Target, a Eubacteriales protein containing an RNA polymerase sigma factor 70 region 4 type 2 domain: MTLADAIALAHRGETEGLTCLFEHTAPNIWMMAAVLGCPYIGTAVTQIYRRAWNEVSSLRSPSDLRVWIGRIAFDELLRQPEDIGRNIPALSGDSAEAYRVISGLPRQERTALLLLCGDGCSAPQAAEILSQPDIEIKRAMRRARQTIAAHMKQVGCTKTCNTAWLIAVLEEMRHVQADAAATELEQVLTCVQTGAEYREAEPSVQMEEPVPQMEDTQEKSGFFQKWFRSRRFG

Starting binder, a nanobody numbered sequentially along its chain: QLQLVESGGGLVQAGGSMRLSCAASGSISTNVMGWHRQAPGKQRELVAAILGTRIQYDDSVKGRFTISRDNTKNTVYLQMNSLKVEDTAVYYCARLALFSSLKDYWGQGTQVTVSS

The site spans three parts of the target: an aromatic helix and basic tail (Phe223 to Gly234), a partly acidic helix (Glu171 to Leu185), and a patch around His24. Every structure, and every gain, loss or lack of change in affinity, is computed rather than measured. Mutated residues always belong to the binder.

## Round 1

Leu51 and Arg54 touch target Phe224, with Arg54 also reaching Thr183 and Phe223. Asp58 pairs with target Arg232, and Ser100 grazes Glu23. What does Leu51Pro + Arg54Lys + Asp58Trp + Ser100Pro do?

Prediction: The set is expected to enhance affinity and becomes the running best. Pro51 and Lys54 still touch target Phe224, Trp58 lies against Phe228 and Arg232, and Pro100 meets Glu23 and His24. Added packing may outweigh the lost polar bonds, though no mutation can be credited alone.

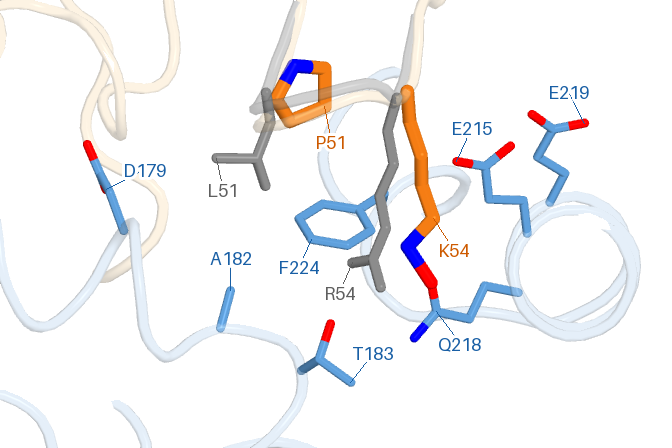
Arg54Lys and Leu51Pro (old side chains gray, new orange) with target Thr183 and Phe224 (blue). These views use one predicted model apiece and draw its polar contacts as dashes; only those that persist from model to model count as bonds in the text.

## Round 2

Lys103 forms a salt bridge with target Glu171. How does Lys103Arg fare?

Prediction: Affinity is expected to stay about the same, so the running best stands. Arginine keeps the bridge and rests against Glu171, suggesting that either positive side chain serves.

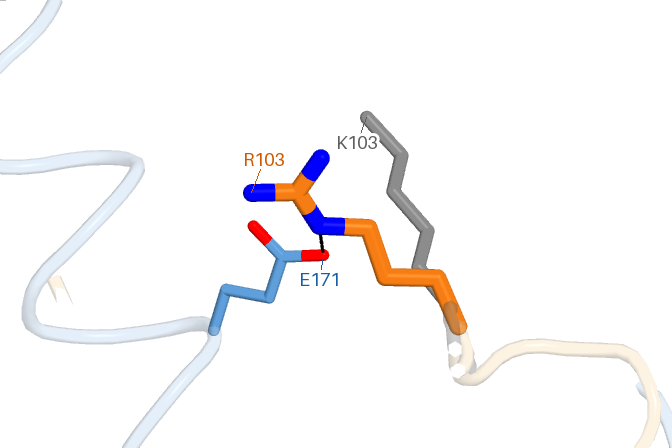
Lys103Arg with target Glu171.

## Round 3

Asn31 hydrogen-bonds to target Asp179. What follows from Asn31Arg?

Prediction: This mutation is expected to reduce affinity and is dropped. Arg31 pairs with target Glu172 and touches Val176, but the Asp179 bond disappears. Binder Thr30 and Phe99 also lose target Ala180 and Phe223, respectively, perhaps costing more than the bridge repays.

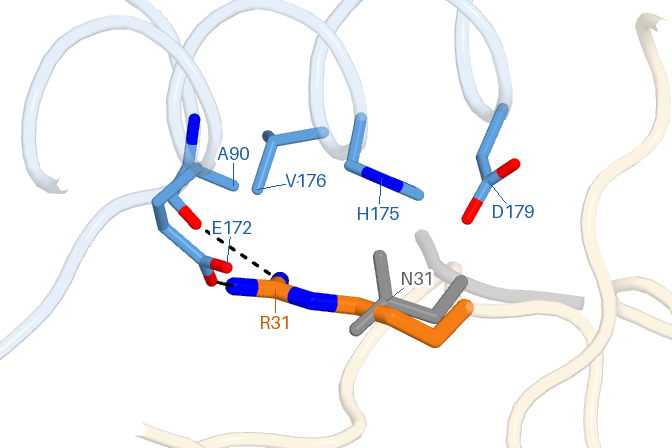
Asn31Arg with target Glu172, Val176 and Asp179.

## Round 4

Asn31 bonds to target Asp179, Gln56 touches Phe228, and the Ala97 backbone bonds to Trp227 and Arg231. What about Asn31Arg + Gln56Glu + Ala97Gly?

Prediction: Expected to enhance affinity, this trio joins the running best. Arg31 again reaches target Glu172 and Val176, Glu56 adds Gln225, and Gly97 keeps both backbone bonds. Binder Tyr105 gains a hydrogen bond to target Glu171. Since Asn31Arg alone fared worse, one or both companions probably tip the balance.

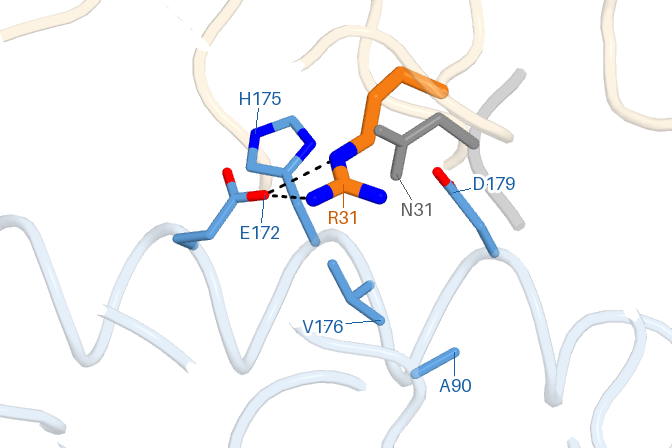
Asn31Arg with target Glu172, His175 and Val176.

## Round 5

Arg95 pairs with target Glu172 and touches His175. Leu96 and Leu98 meet target Trp227, with Leu98 also contacting Asp179, Phe223 and Phe224. How does Arg95Gln + Leu96Trp + Leu98Phe compare?

Prediction: It is expected to reduce affinity sharply and is discarded. No reliable binding arrangement emerges. Losing the charge or crowding the target's aromatic helix could be responsible.

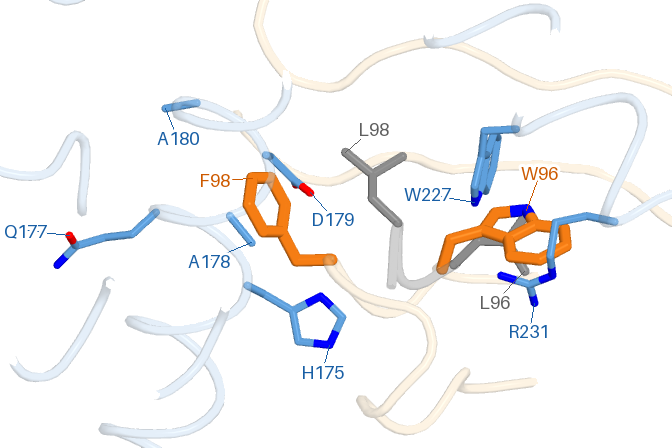
Leu98Phe and Leu96Trp, overlaid on the earlier pose, with target Asp179 and Trp227.

## Round 6

Arg31 and Arg95 both pair with target Glu172, Val32 touches Trp227, and Ser101 contacts Glu23 and His24. What does Arg31Asn + Val32Ile + Arg95Leu + Ser101Arg do?

Prediction: These mutations are expected to reduce affinity greatly, and none is kept. The binder cannot be placed with confidence, possibly because target Glu172 loses both positive partners.

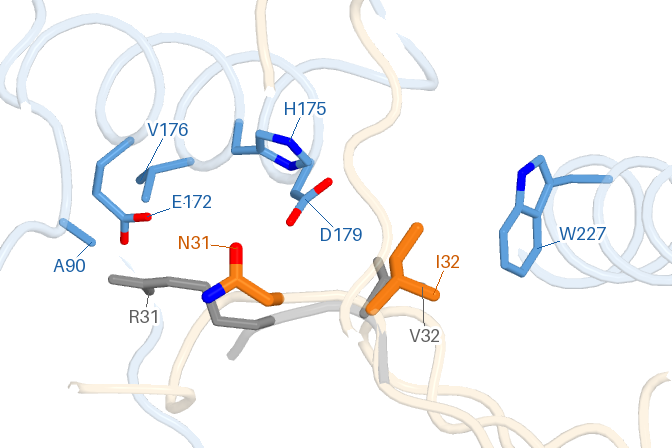
Arg31Asn and Val32Ile, overlaid on the earlier pose, with target Glu172 and Trp227.

## Round 7

Arg31 and Asp104 pair with target Glu172 and Arg231, respectively. Pro51 rests on target Phe224 and Trp227, while Gly52 has no lasting contact. What comes of Arg31Ile + Pro51Glu + Gly52Tyr + Asp104Ala?

Prediction: The running best stays, as this set is expected to reduce affinity steeply. Its pose is uncertain, but removing two salt bridges and putting a charge beside aromatic rings are plausible costs.

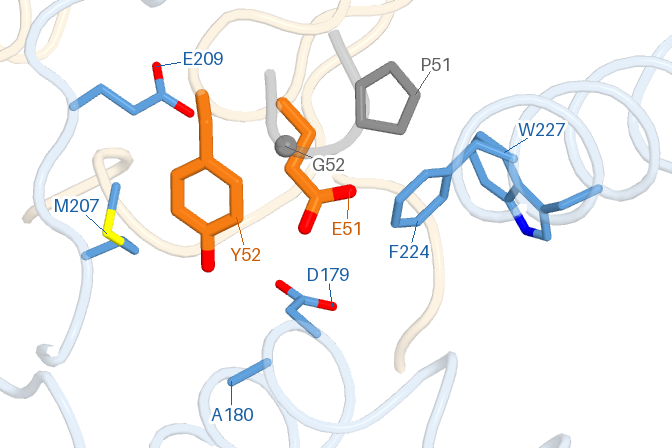
Pro51Glu and Gly52Tyr, overlaid on the earlier pose, with target Phe224 and Trp227.

## Round 8

Thr53, in CDR2, makes no consistent contact with the target. What is the effect of Thr53Asn?

Prediction: The swap is expected to enhance affinity and is carried forward. Asn53 has no lasting partner either, so the contacts do not explain the gain.

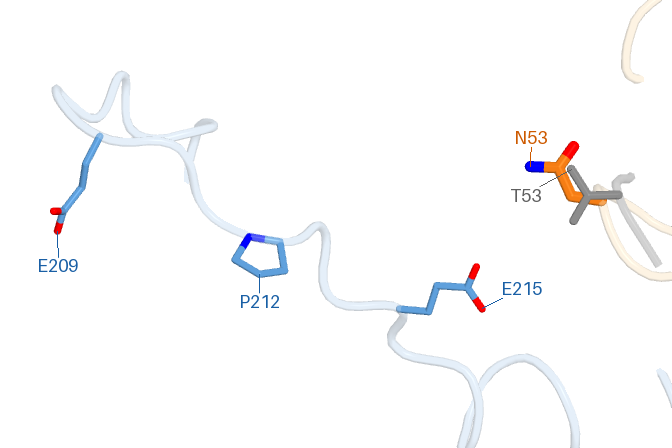
Thr53Asn with target Glu209, Pro212 and Glu215.

## Round 9

Arg95 pairs with target Glu172, the Gly97 backbone bonds to Trp227 and Arg231, and Leu98 sits among Phe223, Phe224 and Trp227. How does Arg95Phe + Gly97Asn + Leu98Tyr fare?

Prediction: It is expected to reduce affinity greatly and is set aside. No dependable pose results. As in round 5, lost charge or added bulk in CDR3 may be the cause.

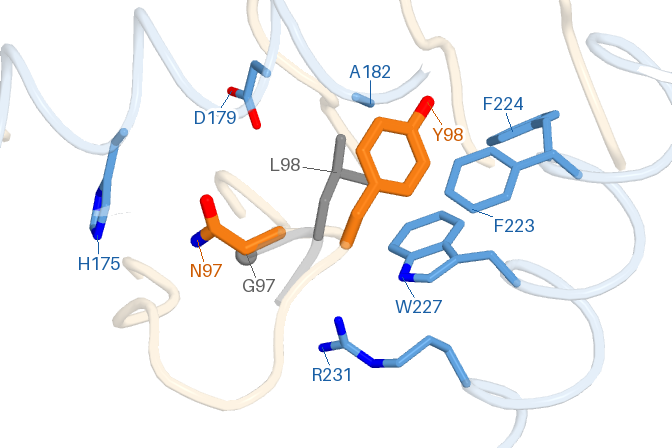
Leu98Tyr and Gly97Asn with target Phe223, Trp227 and Arg231.

## Round 10

Pro51 and Leu96 both touch target Trp227, and Asp104 pairs with Arg231. What follows from Pro51Ala + Leu96Asp + Asp104Tyr?

Prediction: Expected to reduce affinity sharply, the combination is dropped. Its contacts cannot be established, but aspartate probably suits a tryptophan face poorly, and tyrosine cannot supply the salt bridge.

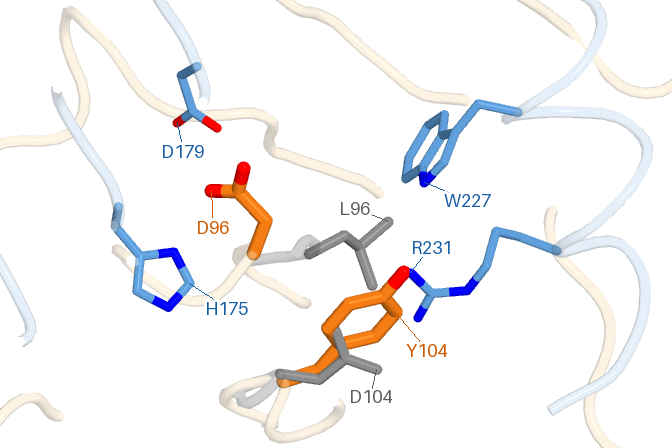
Asp104Tyr and Leu96Asp, overlaid on the earlier pose, with target Trp227 and Arg231.

## Round 11

Ala49 and Trp58 touch target Phe228, with Trp58 also meeting Arg229 and Arg232. Pro51 contacts target Phe224 and Trp227, and Asp104 pairs with Arg231. What about Ala49Met + Pro51Val + Trp58Arg + Asp104Tyr?

Prediction: Together they are expected to reduce affinity severely and are not retained. No convincing complex emerges. Arg58 might be repelled by the target's arginines just as the binder loses an acidic partner for one of them.

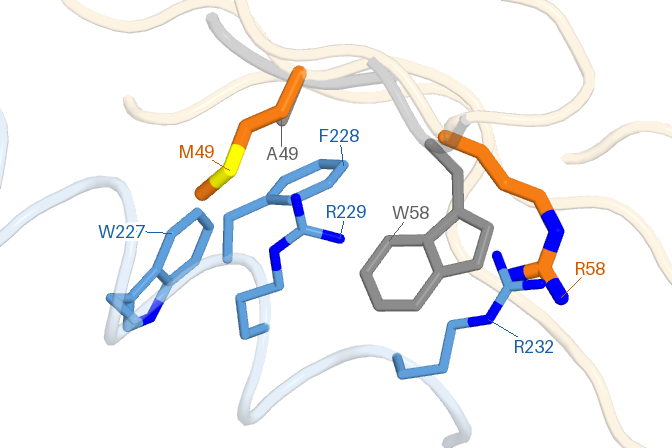
Trp58Arg and Ala49Met, overlaid on the earlier pose, with target Phe228 and Arg232.

## Round 12

Arg31 pairs with target Glu172, touches Val176 and now hydrogen-bonds to the Ala90 backbone. What does Arg31Asn do?

Prediction: This reversal is expected to reduce affinity greatly, so arginine stays. The pose becomes unreliable, perhaps because short, neutral asparagine cannot replace those contacts. Yet asparagine was preferred in round 3, so arginine's value appears to depend on the mutations adopted since.

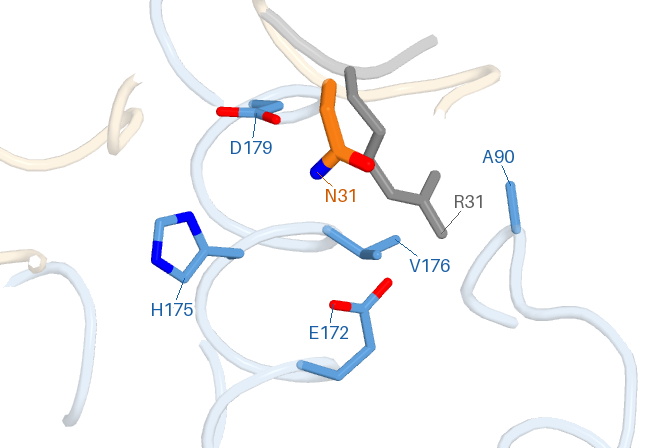
Arg31Asn, overlaid on the earlier pose, with target Ala90, Glu172 and Val176.

## Round 13

Binder Ser27 grazes target Ser92, and Arg31 pairs with Glu172. Phe99 touches target Glu23, Pro27, Ala178, Leu185 and Phe223, while Pro100 meets Glu23 and His24. How does Ser27Arg + Arg31Gln + Phe99Leu + Pro100Gln compare?

Prediction: The set is expected to reduce affinity steeply and is discarded. Its placement is unresolved. Losing Arg31 might suffice, and leucine may fill less of the space around position 99.

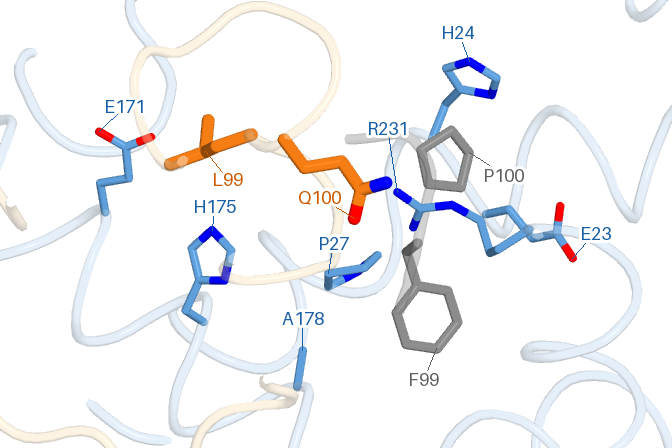
Phe99Leu and Pro100Gln, overlaid on the earlier pose, with target His24, Pro27 and Ala178.

## Round 14

Phe99 spans all three parts of the site, Pro100 touches target Glu23 and His24, and Lys103 contacts Glu171 and His175. What comes of Phe99Lys + Pro100Lys + Lys103His?

Prediction: These changes are expected to reduce affinity greatly, leaving the running best in place. No trustworthy pose is found. Putting charged Lys99 in largely nonpolar surroundings is one likely cost.

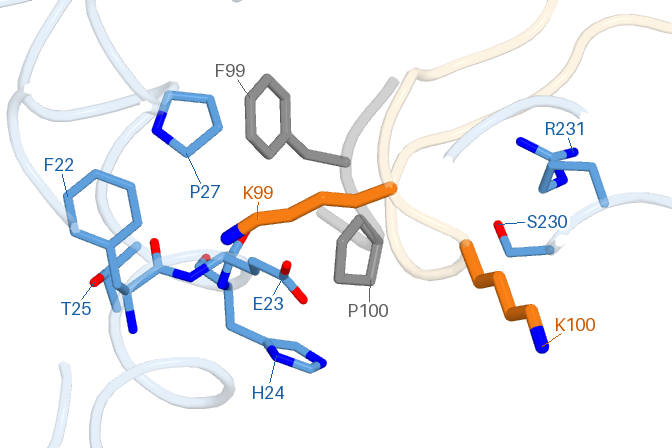
Phe99Lys and Pro100Lys, overlaid on the earlier pose, with target Glu23, His24 and Pro27.

## Round 15

Arg31 pairs with target Glu172, Pro51 touches Phe224 and Trp227, and Trp58 covers Phe228, Arg229 and Arg232. What is the effect of Arg31Asn + Pro51Leu + Trp58Asp?

Prediction: Restoring these starting residues is expected to reduce affinity sharply, and they are not kept. The binder shifts: Asn31 has no steady partner, Leu51 holds only target Phe224, and Asp58 pairs with Arg232 and touches Phe228. Binder Arg95 loses target Glu172 and His175, and Gly97 loses its Trp227 bond, suggesting that the damage spreads to CDR3.

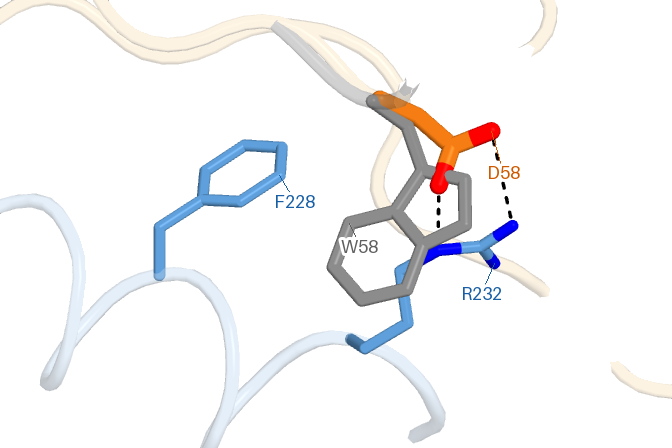
Trp58Asp with target Phe228 and Arg232, the old binder overlaid on the new pose.

## Round 16

Arg31, Pro51 and Trp58 start with those same contacts, and the Gly97 backbone bonds to target Trp227 and Arg231. How does Arg31Asn + Pro51Leu + Trp58Asp + Gly97Ala fare?

Prediction: It too is expected to reduce affinity greatly and is dropped. In a shifted pose, Asn31 grazes target Asp179, Leu51 touches Phe224, Asp58 pairs with Arg232, and binder Tyr105 loses its Glu171 bond. Ala97 keeps both backbone bonds, which apparently cannot offset the lost Arg31 contacts and thinner aromatic packing.

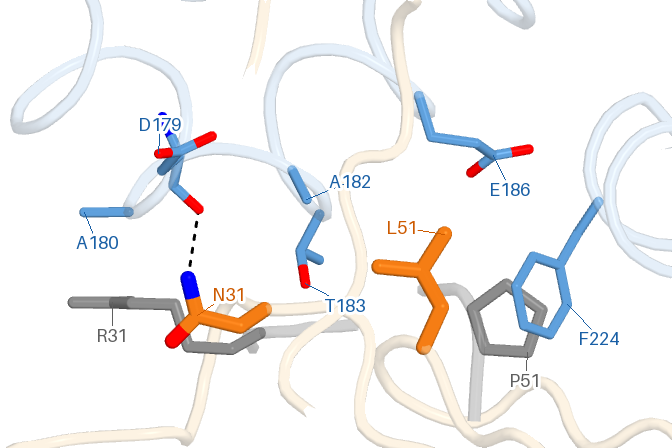
Arg31Asn and Pro51Leu with target Asp179 and Phe224, the old binder overlaid on the new pose.

## What the predictions favor

The overall best, from round 8, carries Asn31Arg + Leu51Pro + Thr53Asn + Arg54Lys + Gln56Glu + Asp58Trp + Ala97Gly + Ser100Pro. Together these are expected to enhance affinity greatly over the start, with moderate confidence in the modelled interface.

Final sequence: QLQLVESGGGLVQAGGSMRLSCAASGSISTRVMGWHRQAPGKQRELVAAIPGNKIEYWDSVKGRFTISRDNTKNTVYLQMNSLKVEDTAVYYCARLGLFPSLKDYWGQGTQVTVSS

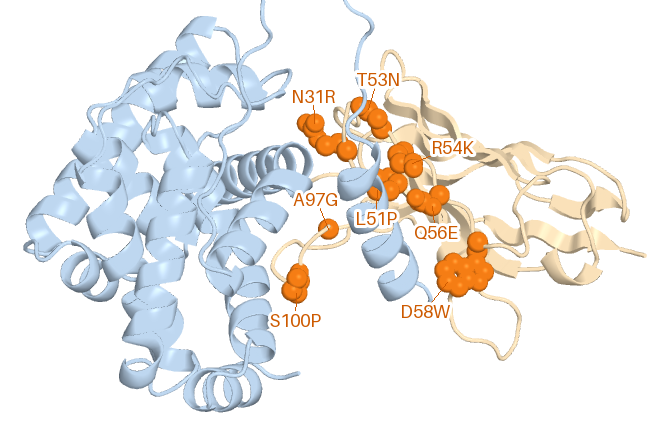
The final complex, with the target pale blue, the binder pale orange and mutated side chains as orange spheres.

The predictions favor nonpolar cover for the target's aromatic helix, supplied by binder Val32, Leu46, Ala49, Pro51, Trp58, Leu96 and Leu98. Binder Phe99 links the three parts of the site, with Pro100 beside target His24. Backbone hydrogen bonds from binder Arg44, Leu46 and Gly97 hold the target's last helix and tail.

They also favor matched charges: binder Arg31 and Arg95 at target Glu172, lysine or arginine at position 103 near Glu171, and binder Asp104 and Glu45 at target Arg231 and Arg232. Arg31 is favored only alongside other adopted mutations, and Asn53 for reasons the contacts do not reveal.

The predictions disfavor removing the charges at binder positions 95 and 104, enlarging residues 96 to 98, or placing charge at 51, 58, 96 or 99, although each of these warnings rests on mutations made in combination.